The target, an aldehyde-activating protein from Pseudomonadota: MAFDGSCHCGAVSFTVDADLPTEAVSCNCSICRRNGALLAFFPATAFTLKGGDKLSTYTFNSHKIKHMFCQTCGVEPFAMANAPDGTEMRAINLRAVPASDLDALTLKHFDGASK

The starting binder, a nanobody: QVQLVESGGGLVQAGGSLRLSCAVSGRISRSDPIGWFRQAPGKEREFVATIVERYDLRLYADSVKGRFTISRDTAKNMVFLQMNSLKIEDTALYYCAVAESTLLLFLEEPEEYNYWGQGTQVTVSS

Computed backbone of the complex, before any changes:
Amino acid sequence: MAFDGSCHCGAVSFTVDADLPTEAVSCNCSICRRNGALLAFFPATAFTLKGGDKLSTYTFNSHKIKHMFCQTCGVEPFAMANAPDGTEMRAINLRAVPASDLDALTLKHFDGASK
Amino acid sequence: QVQLVESGGGLVQAGGSLRLSCAVSGRISRSDPIGWFRQAPGKEREFVATIVERYDLRLYADSVKGRFTISRDTAKNMVFLQMNSLKIEDTALYYCAVAESTLLLFLEEPEEYNYWGQGTQVTVSS
Repeated sequence: MAFDGSCHCGAVSFTVDADLPTEAVSCNCSICRRNGALLAFFPATAFTLKGGDKLSTYTFNSHKIKHMFCQTCGVEPFAMANAPDGTEMRAINLRAVPASDLDALTLKHFDGASK
Repeated sequence: QVQLVESGGGLVQAGGSLRLSCAVSGRISRSDPIGWFRQAPGKEREFVATIVERYDLRLYADSVKGRFTISRDTAKNMVFLQMNSLKIEDTALYYCAVAESTLLLFLEEPEEYNYWGQGTQVTVSS
């Protein structure tokens, strides 16, 4: 089972080898409050990317999270971070996943603004 | 409904080894995290290790990395914690737990786990 996502213009797309999430993280940090991302996390080994050369990387604060956004349409389809044990993770923006029923997600609110 | 039964605890000398087992009954998915936590007297429940079989994902607390190994036998519905080079500070009641969460974040938090076993005591002596 897998699900797909993309930026709006289609230049950047991905597949995640996982079931569709039923939960998402809603972070209140400065970038997430601006773009409204709804995040689900998977190991990089489950993630396959197309159009990576069409992405720009944005970092701030500690510069540990790489926010990836499409150079053309500006959508952030995913971010890259490491788990505390060093495992490479992909934070998938479920707004970029057409199969996700966003209104049905159970949201966990994360206080990223105090970090 | 999921039920968990831990076994394999006991008294062991520092530097020794133990293997804990968790028998899982009921319906669980290969995507469901199954983890070990521990609680020493007077302390809060502490993360030890978690496995998510579907992604071959194994997470360990820093205090146990390189000494403990989590594994799963899906055919027997068993999860194991191999504990090597045991230290006195590893003395605790060890719990097995299952999460039904679709998020892979917060797996170190006990609140993410929906089903818990009764625990098995590990006592490490000098």

The site lay mostly on the target's strands and neighbouring loops. With each chain numbered sequentially, rather than by an antibody scheme, the binder's CDR2 placed R54 against the target's acidic D17 and D19, Y55 against target A18, F42, P43 and A46, and L57 on target T87. In CDR3, a hydrophobic stretch from L103 to F106 covered a target surface that included V25, F41, F42 and F110, while the binder's E112 paired with target K108. All structures here were generated computationally, and the effects on binding were predicted from them, not measured.

The first mutant combined L57W with L105I and was predicted to strengthen binding. Leucine 57 had touched only target T87, whereas tryptophan spread over P43, A83, T87 and M89 and hydrogen-bonded to D85 and T87. Isoleucine 105 simply kept the leucine's contact with target F41. The broad indole, which offers both packing surface and a polar NH, seemed the likelier contributor, though the mutations were not separated. This design became the current lead.

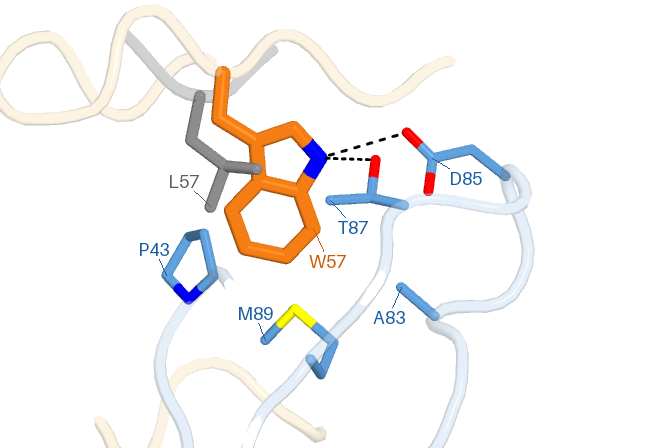
L57W is shown beside target P43, A83, D85, T87 and M89, with the old side chain gray, the new one orange and target residues blue. In every panel, a dashed line is a polar contact in that particular model; the text follows the consensus of the predictions, so the two can differ.

With L103W and E112I added to the lead, computed binding went down sharply. The binder's L103 had nestled among target E23, A24, V25 and K108, and E112 had formed a salt bridge with that same lysine. The mutant could not be placed reliably on the target. Crowding at 103, the loss of the charge pair, or both could have been responsible.

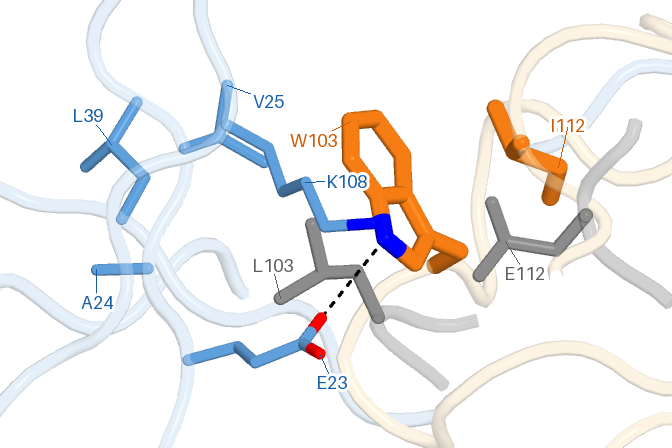
L103W and E112I are shown with target E23, A24, V25, L39 and K108.

The pair S101F and I105V underperformed the lead in silico. Serine 101 had only grazed target T22 and E23, and phenylalanine merely brushed E23, so its large ring found little to bury itself against. Valine 105 still rested on target F41, but with one carbon fewer to offer. Either change might have accounted for the decline, and neither was kept.

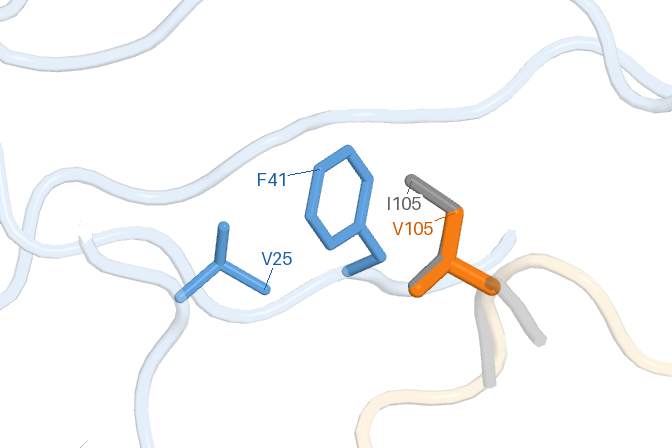
I105V is shown next to target V25 and F41.

Combining I105F with E108L made the modelled interaction much weaker. In the lead, I105 lay against target F41 and the binder's E108 against target P84; for the mutant, no dependable binding mode emerged. A rigid ring may have been too bulky beside F41, or the glutamate may have been better suited to its surroundings than leucine.

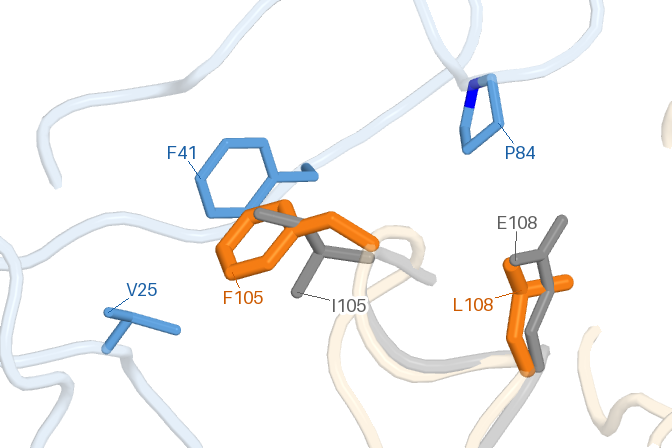
I105F and E108L are laid onto the lead's pose near target V25, F41 and P84.

R54D together with L103M was predicted to diminish binding greatly. Arginine 54 had made salt bridges to target D17 and D19 and a hydrogen bond to the backbone of M1. Aspartate would bring a negative charge to that acidic patch, making repulsion a plausible cause. However, the mutant's placement was uncertain, and methionine might also have disturbed the packing of L103 around target A24 and V25.

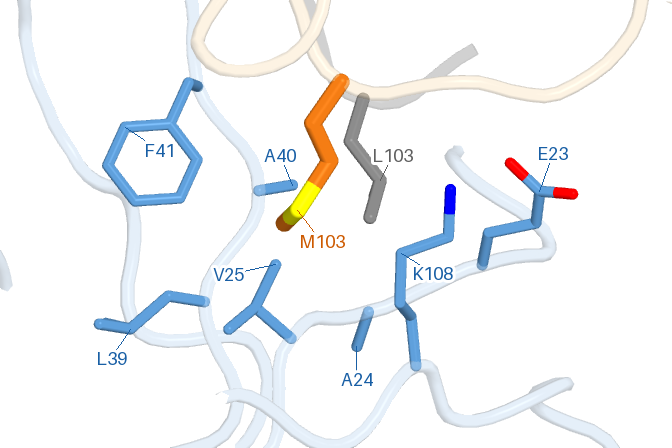
L103M is superposed on the lead's pose among target E23, A24, V25, L39, A40, F41 and K108.

L103W on its own also fell far below the lead in computed binding, and again yielded no trustworthy complex. The tryptophan was therefore enough to cause a large loss even with the binder's E112 intact. The space that leucine occupied between target E23, A24, V25 and K108 probably could not accommodate an indole.

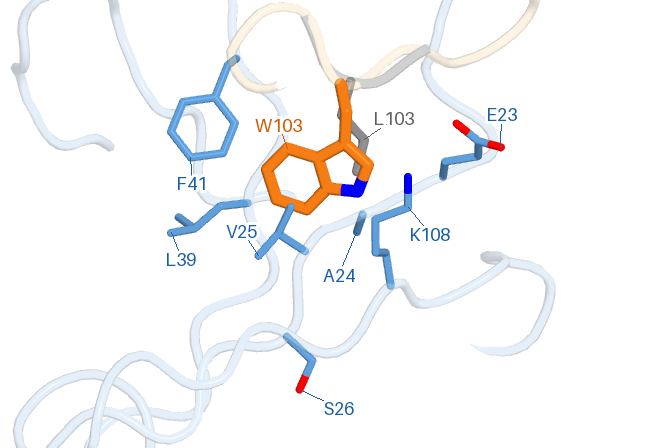
L103W is laid onto the lead's pose beside target E23 to S26, L39, F41 and K108.

The next mutant carried R54K and the reversion W57L, and was predicted to weaken binding. Lysine kept the positive charge but only skimmed target D17 and A18, without arginine's salt bridges or its hydrogen bond to M1. Leucine 57 fell back to touching target T87, giving up the tryptophan's wider packing and hydrogen bonds. Both positions thus lost contacts, and their shares of the decline could not be told apart.

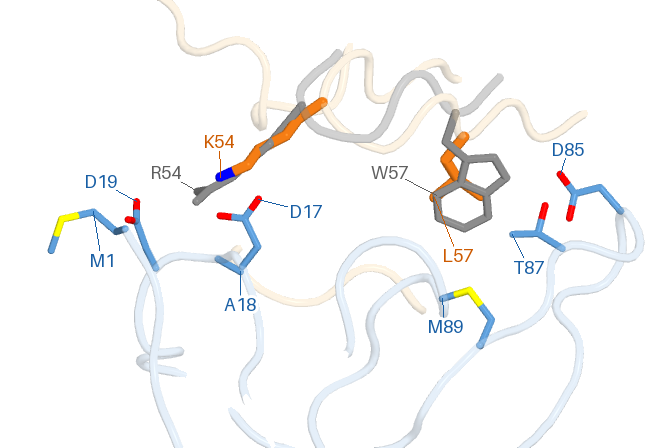
W57L and R54K are shown with target M1, D17, A18, D19, D85, T87 and M89.

L104I underperformed the lead in silico by a wide margin. Leucine had leaned on target F42, and its isomer left the nanobody without a well-defined position. Isoleucine branches right beside the main chain, so it may have hindered this part of CDR3 from taking the shape needed to approach the target strand.

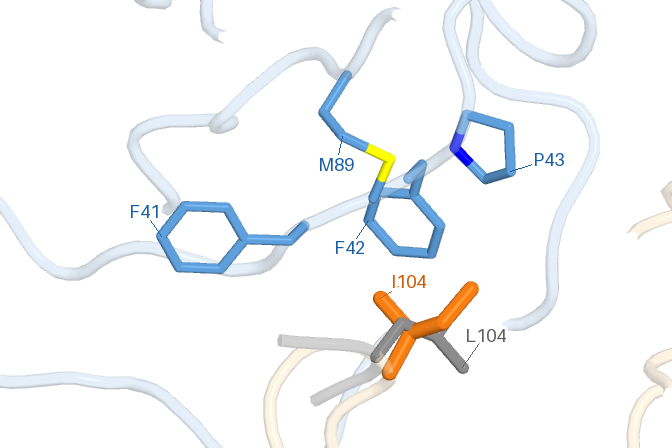
L104I is shown against target F41, F42, P43 and M89.

Computed binding dropped steeply with R54S and F106L. Serine is short and uncharged, and could hardly replace arginine's salt bridges to target D17 and D19. Leucine offers less surface than the ring of F106, which had covered target V25 and F110. With no credible arrangement of the complex to inspect, either loss remained a possible explanation.

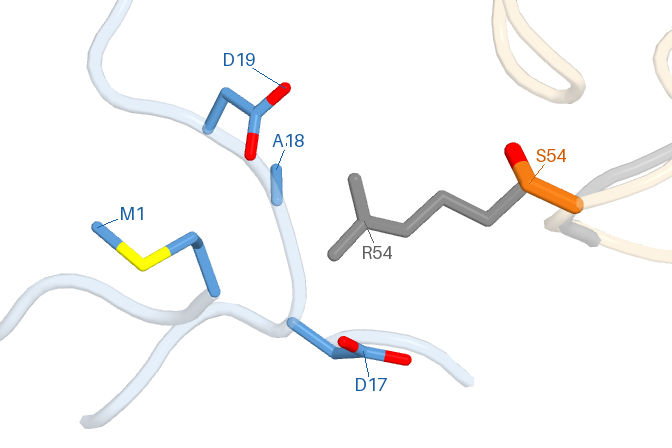
R54S is placed on the lead's pose near target M1, D17, A18 and D19.

The modelled interaction got weaker with L103Q. Glutamine found a hydrogen bond to the backbone of target E23 and touched A40, but surrendered leucine's packing against E23, A24, V25 and K108. Farther away, the binder's L104 gained contact with target P43 and M89, while W57 lost its packing with P43 and A83 and its hydrogen bond to D85. The new polar contact apparently did not repay the loss of a snug hydrophobic fit.

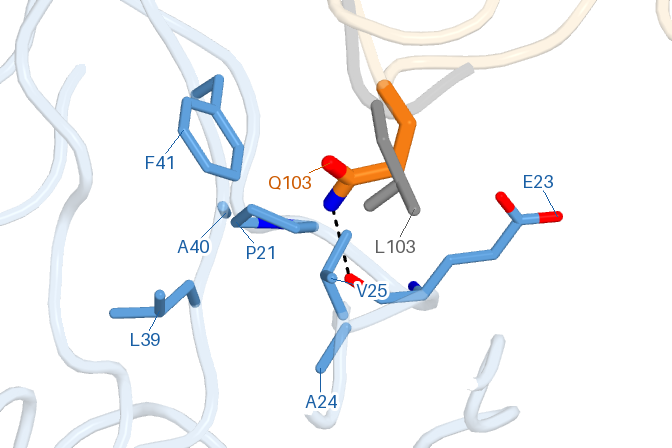
L103Q is shown among target P21, E23, A24, V25, L39, A40 and F41.

Y55N was predicted to weaken binding severely. The tyrosine had lain against target P43 and A46 and hydrogen-bonded to the backbone of D17. With asparagine, the binder had no convincing seat on the target. A small amide can form hydrogen bonds, but it presumably could not cover that nonpolar patch as an aromatic ring did.

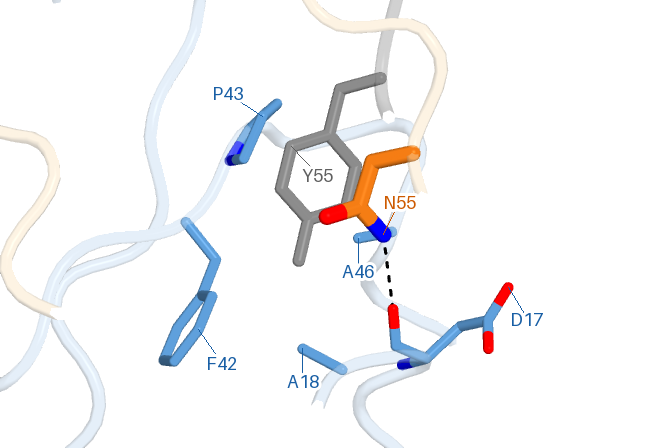
Y55N is shown with target D17, A18, F42, P43 and A46.

When R54K was made alone, computed binding went down. Lysine made only glancing contact with target D17, A18 and D19. The salt bridges and the bond to target M1 disappeared, as did the hydrogen bond from the binder's Y55 to the D17 backbone. Charge alone thus seemed insufficient, and arginine's reach and flat, hydrogen-bonding guanidinium group probably mattered too.

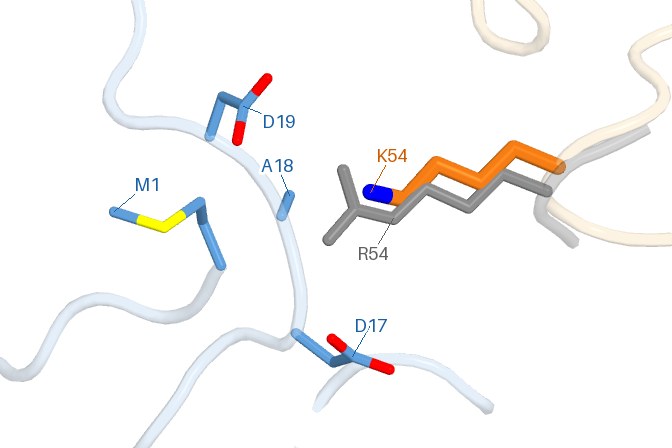
R54K is shown facing target M1, D17, A18 and D19.

L59Y made the modelled interaction far weaker. Leucine 59 had rested against D85 in a target loop, and the tyrosine mutant could not be positioned with any certainty. That modest contact hardly explained so large an effect, although the longer, rigid ring may have crowded the loop.

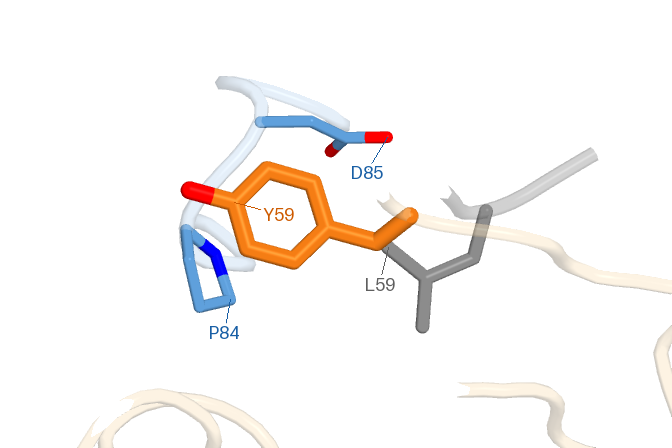
L59Y is shown beside target P84 and D85.

The mutant bearing Y55F and L104N outperformed the lead in silico. Phenylalanine 55 gave up the hydrogen bond to target D17, but added A18 and F42 to its packing against P43 and A46. Asparagine 104 traded leucine's contact with target F42 for a hydrogen bond to the backbone of F41. Alongside it, the binder's L103 formed a main-chain hydrogen bond with target F41, and T102 gained bonds to target T22 and E23. A better-seated ring and closer pairing of CDR3 with the target strand could both have helped. The two mutations were carried forward together in the new lead.

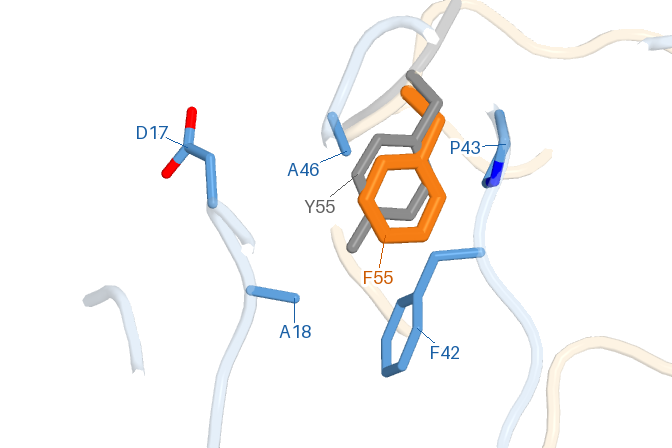
Y55F is shown amid target D17, A18, F42, P43 and A46.

D32Y, in CDR1, was predicted to boost binding further. Neither aspartate nor tyrosine made a persistent contact with the target, so direct interactions did not explain the gain. Elsewhere, the binder's W57, L103 and N104 picked up packing against target A83, A40 and F41 respectively, while T102 lost hydrogen bonds to the backbones of target T22 and E23. An indirect effect on the binding loops was possible. This mutant became the current lead.

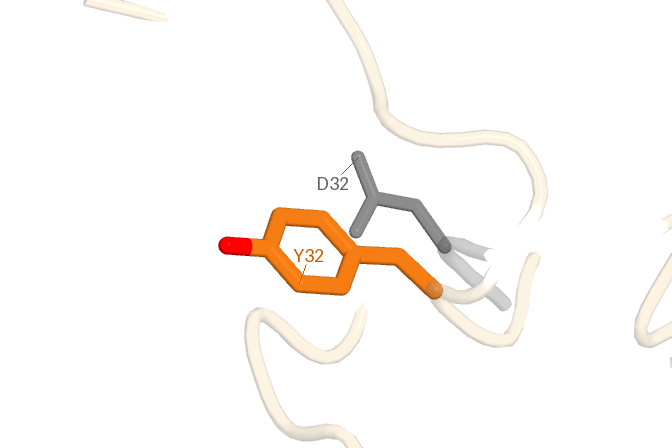
D32Y is shown with no target residue close enough to be drawn.

Making the reversions W57L and N104L in that lead sent computed binding down sharply. Leucine 57 again reached only target T87. Leucine 104 lost asparagine's bond to the target F41 backbone and sat loosely near F41, P43 and M89. The binder's L103 also lost its main-chain bond to F41 and its contact with A40. This supported the value of W57 and N104 as a pair, without dividing the credit.

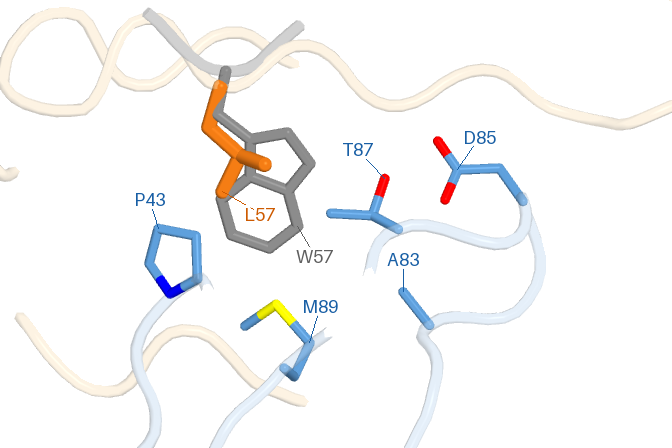
W57L is shown with target P43, A83, D85, T87 and M89.

L59I left predicted binding essentially unchanged. Isoleucine lay against target D85 as leucine had, and although the binder's W57 slipped off target A83, there was no clear net cost. Position 59 appeared to tolerate an aliphatic side chain of the same size much better than a tyrosine. The lead kept its leucine.

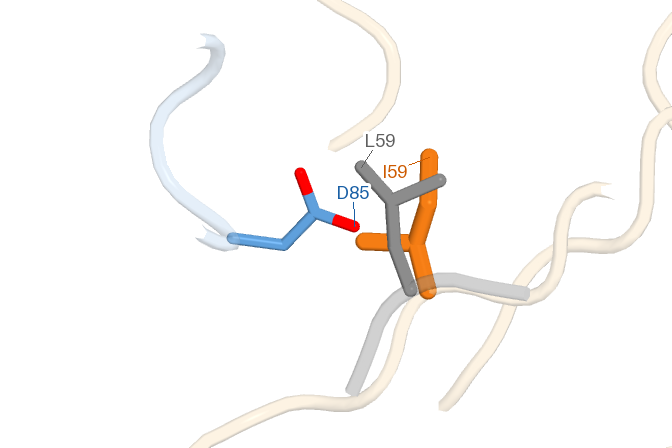
L59I is shown next to target D85.

The best design overall carried D32Y, Y55F, L57W, L104N and L105I. It far outperformed the starting nanobody in silico, and its interface was modelled with confidence.

Its sequence: QVQLVESGGGLVQAGGSLRLSCAVSGRISRSYPIGWFRQAPGKEREFVATIVERFDWRLYADSVKGRFTISRDTAKNMVFLQMNSLKIEDTALYYCAVAESTLNIFLEEPEEYNYWGQGTQVTVSS

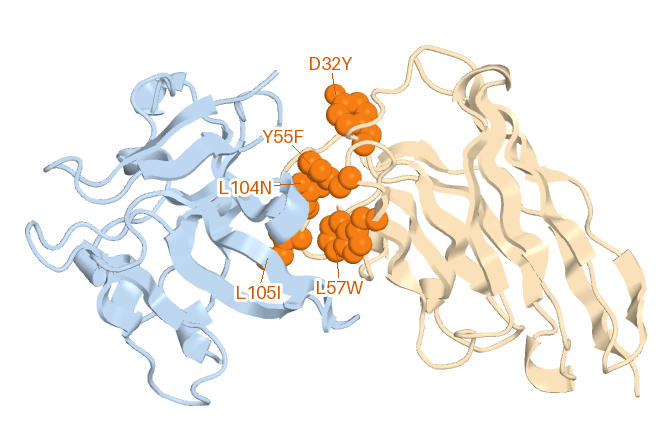
The whole final complex is shown with the target pale blue, the binder pale orange and the side chains that differ from the start as orange spheres.

Against this target, the predictions favored a binder that gripped with both CDR2 and CDR3. In CDR2, that meant arginine at 54 for the acidic patch around target D17, an aromatic ring at 55 over target P43 and A46, and leucine or isoleucine at 59. Tryptophan at 57 spanned target P43 and the stretch from A83 to M89, though it was only ever changed alongside another residue. Tyrosine at 32 in CDR1 was also favored, apparently indirectly.

In CDR3, the preferred arrangement had leucine at 103 against target A24 and V25, with asparagine at 104 bonding to the target F41 backbone. The binder's I105 on target F41, F106 on target F110 and E112 opposite target K108 completed it, although, like N104, these were never assessed in isolation. The predictions argued against lysine at 54, a small polar residue at 55, tyrosine at 59, tryptophan or glutamine at 103, and isoleucine at 104. Overall, they favored hydrophobic side chains sized to their patches, with polar groups placed where the target offered a charge or an accessible backbone.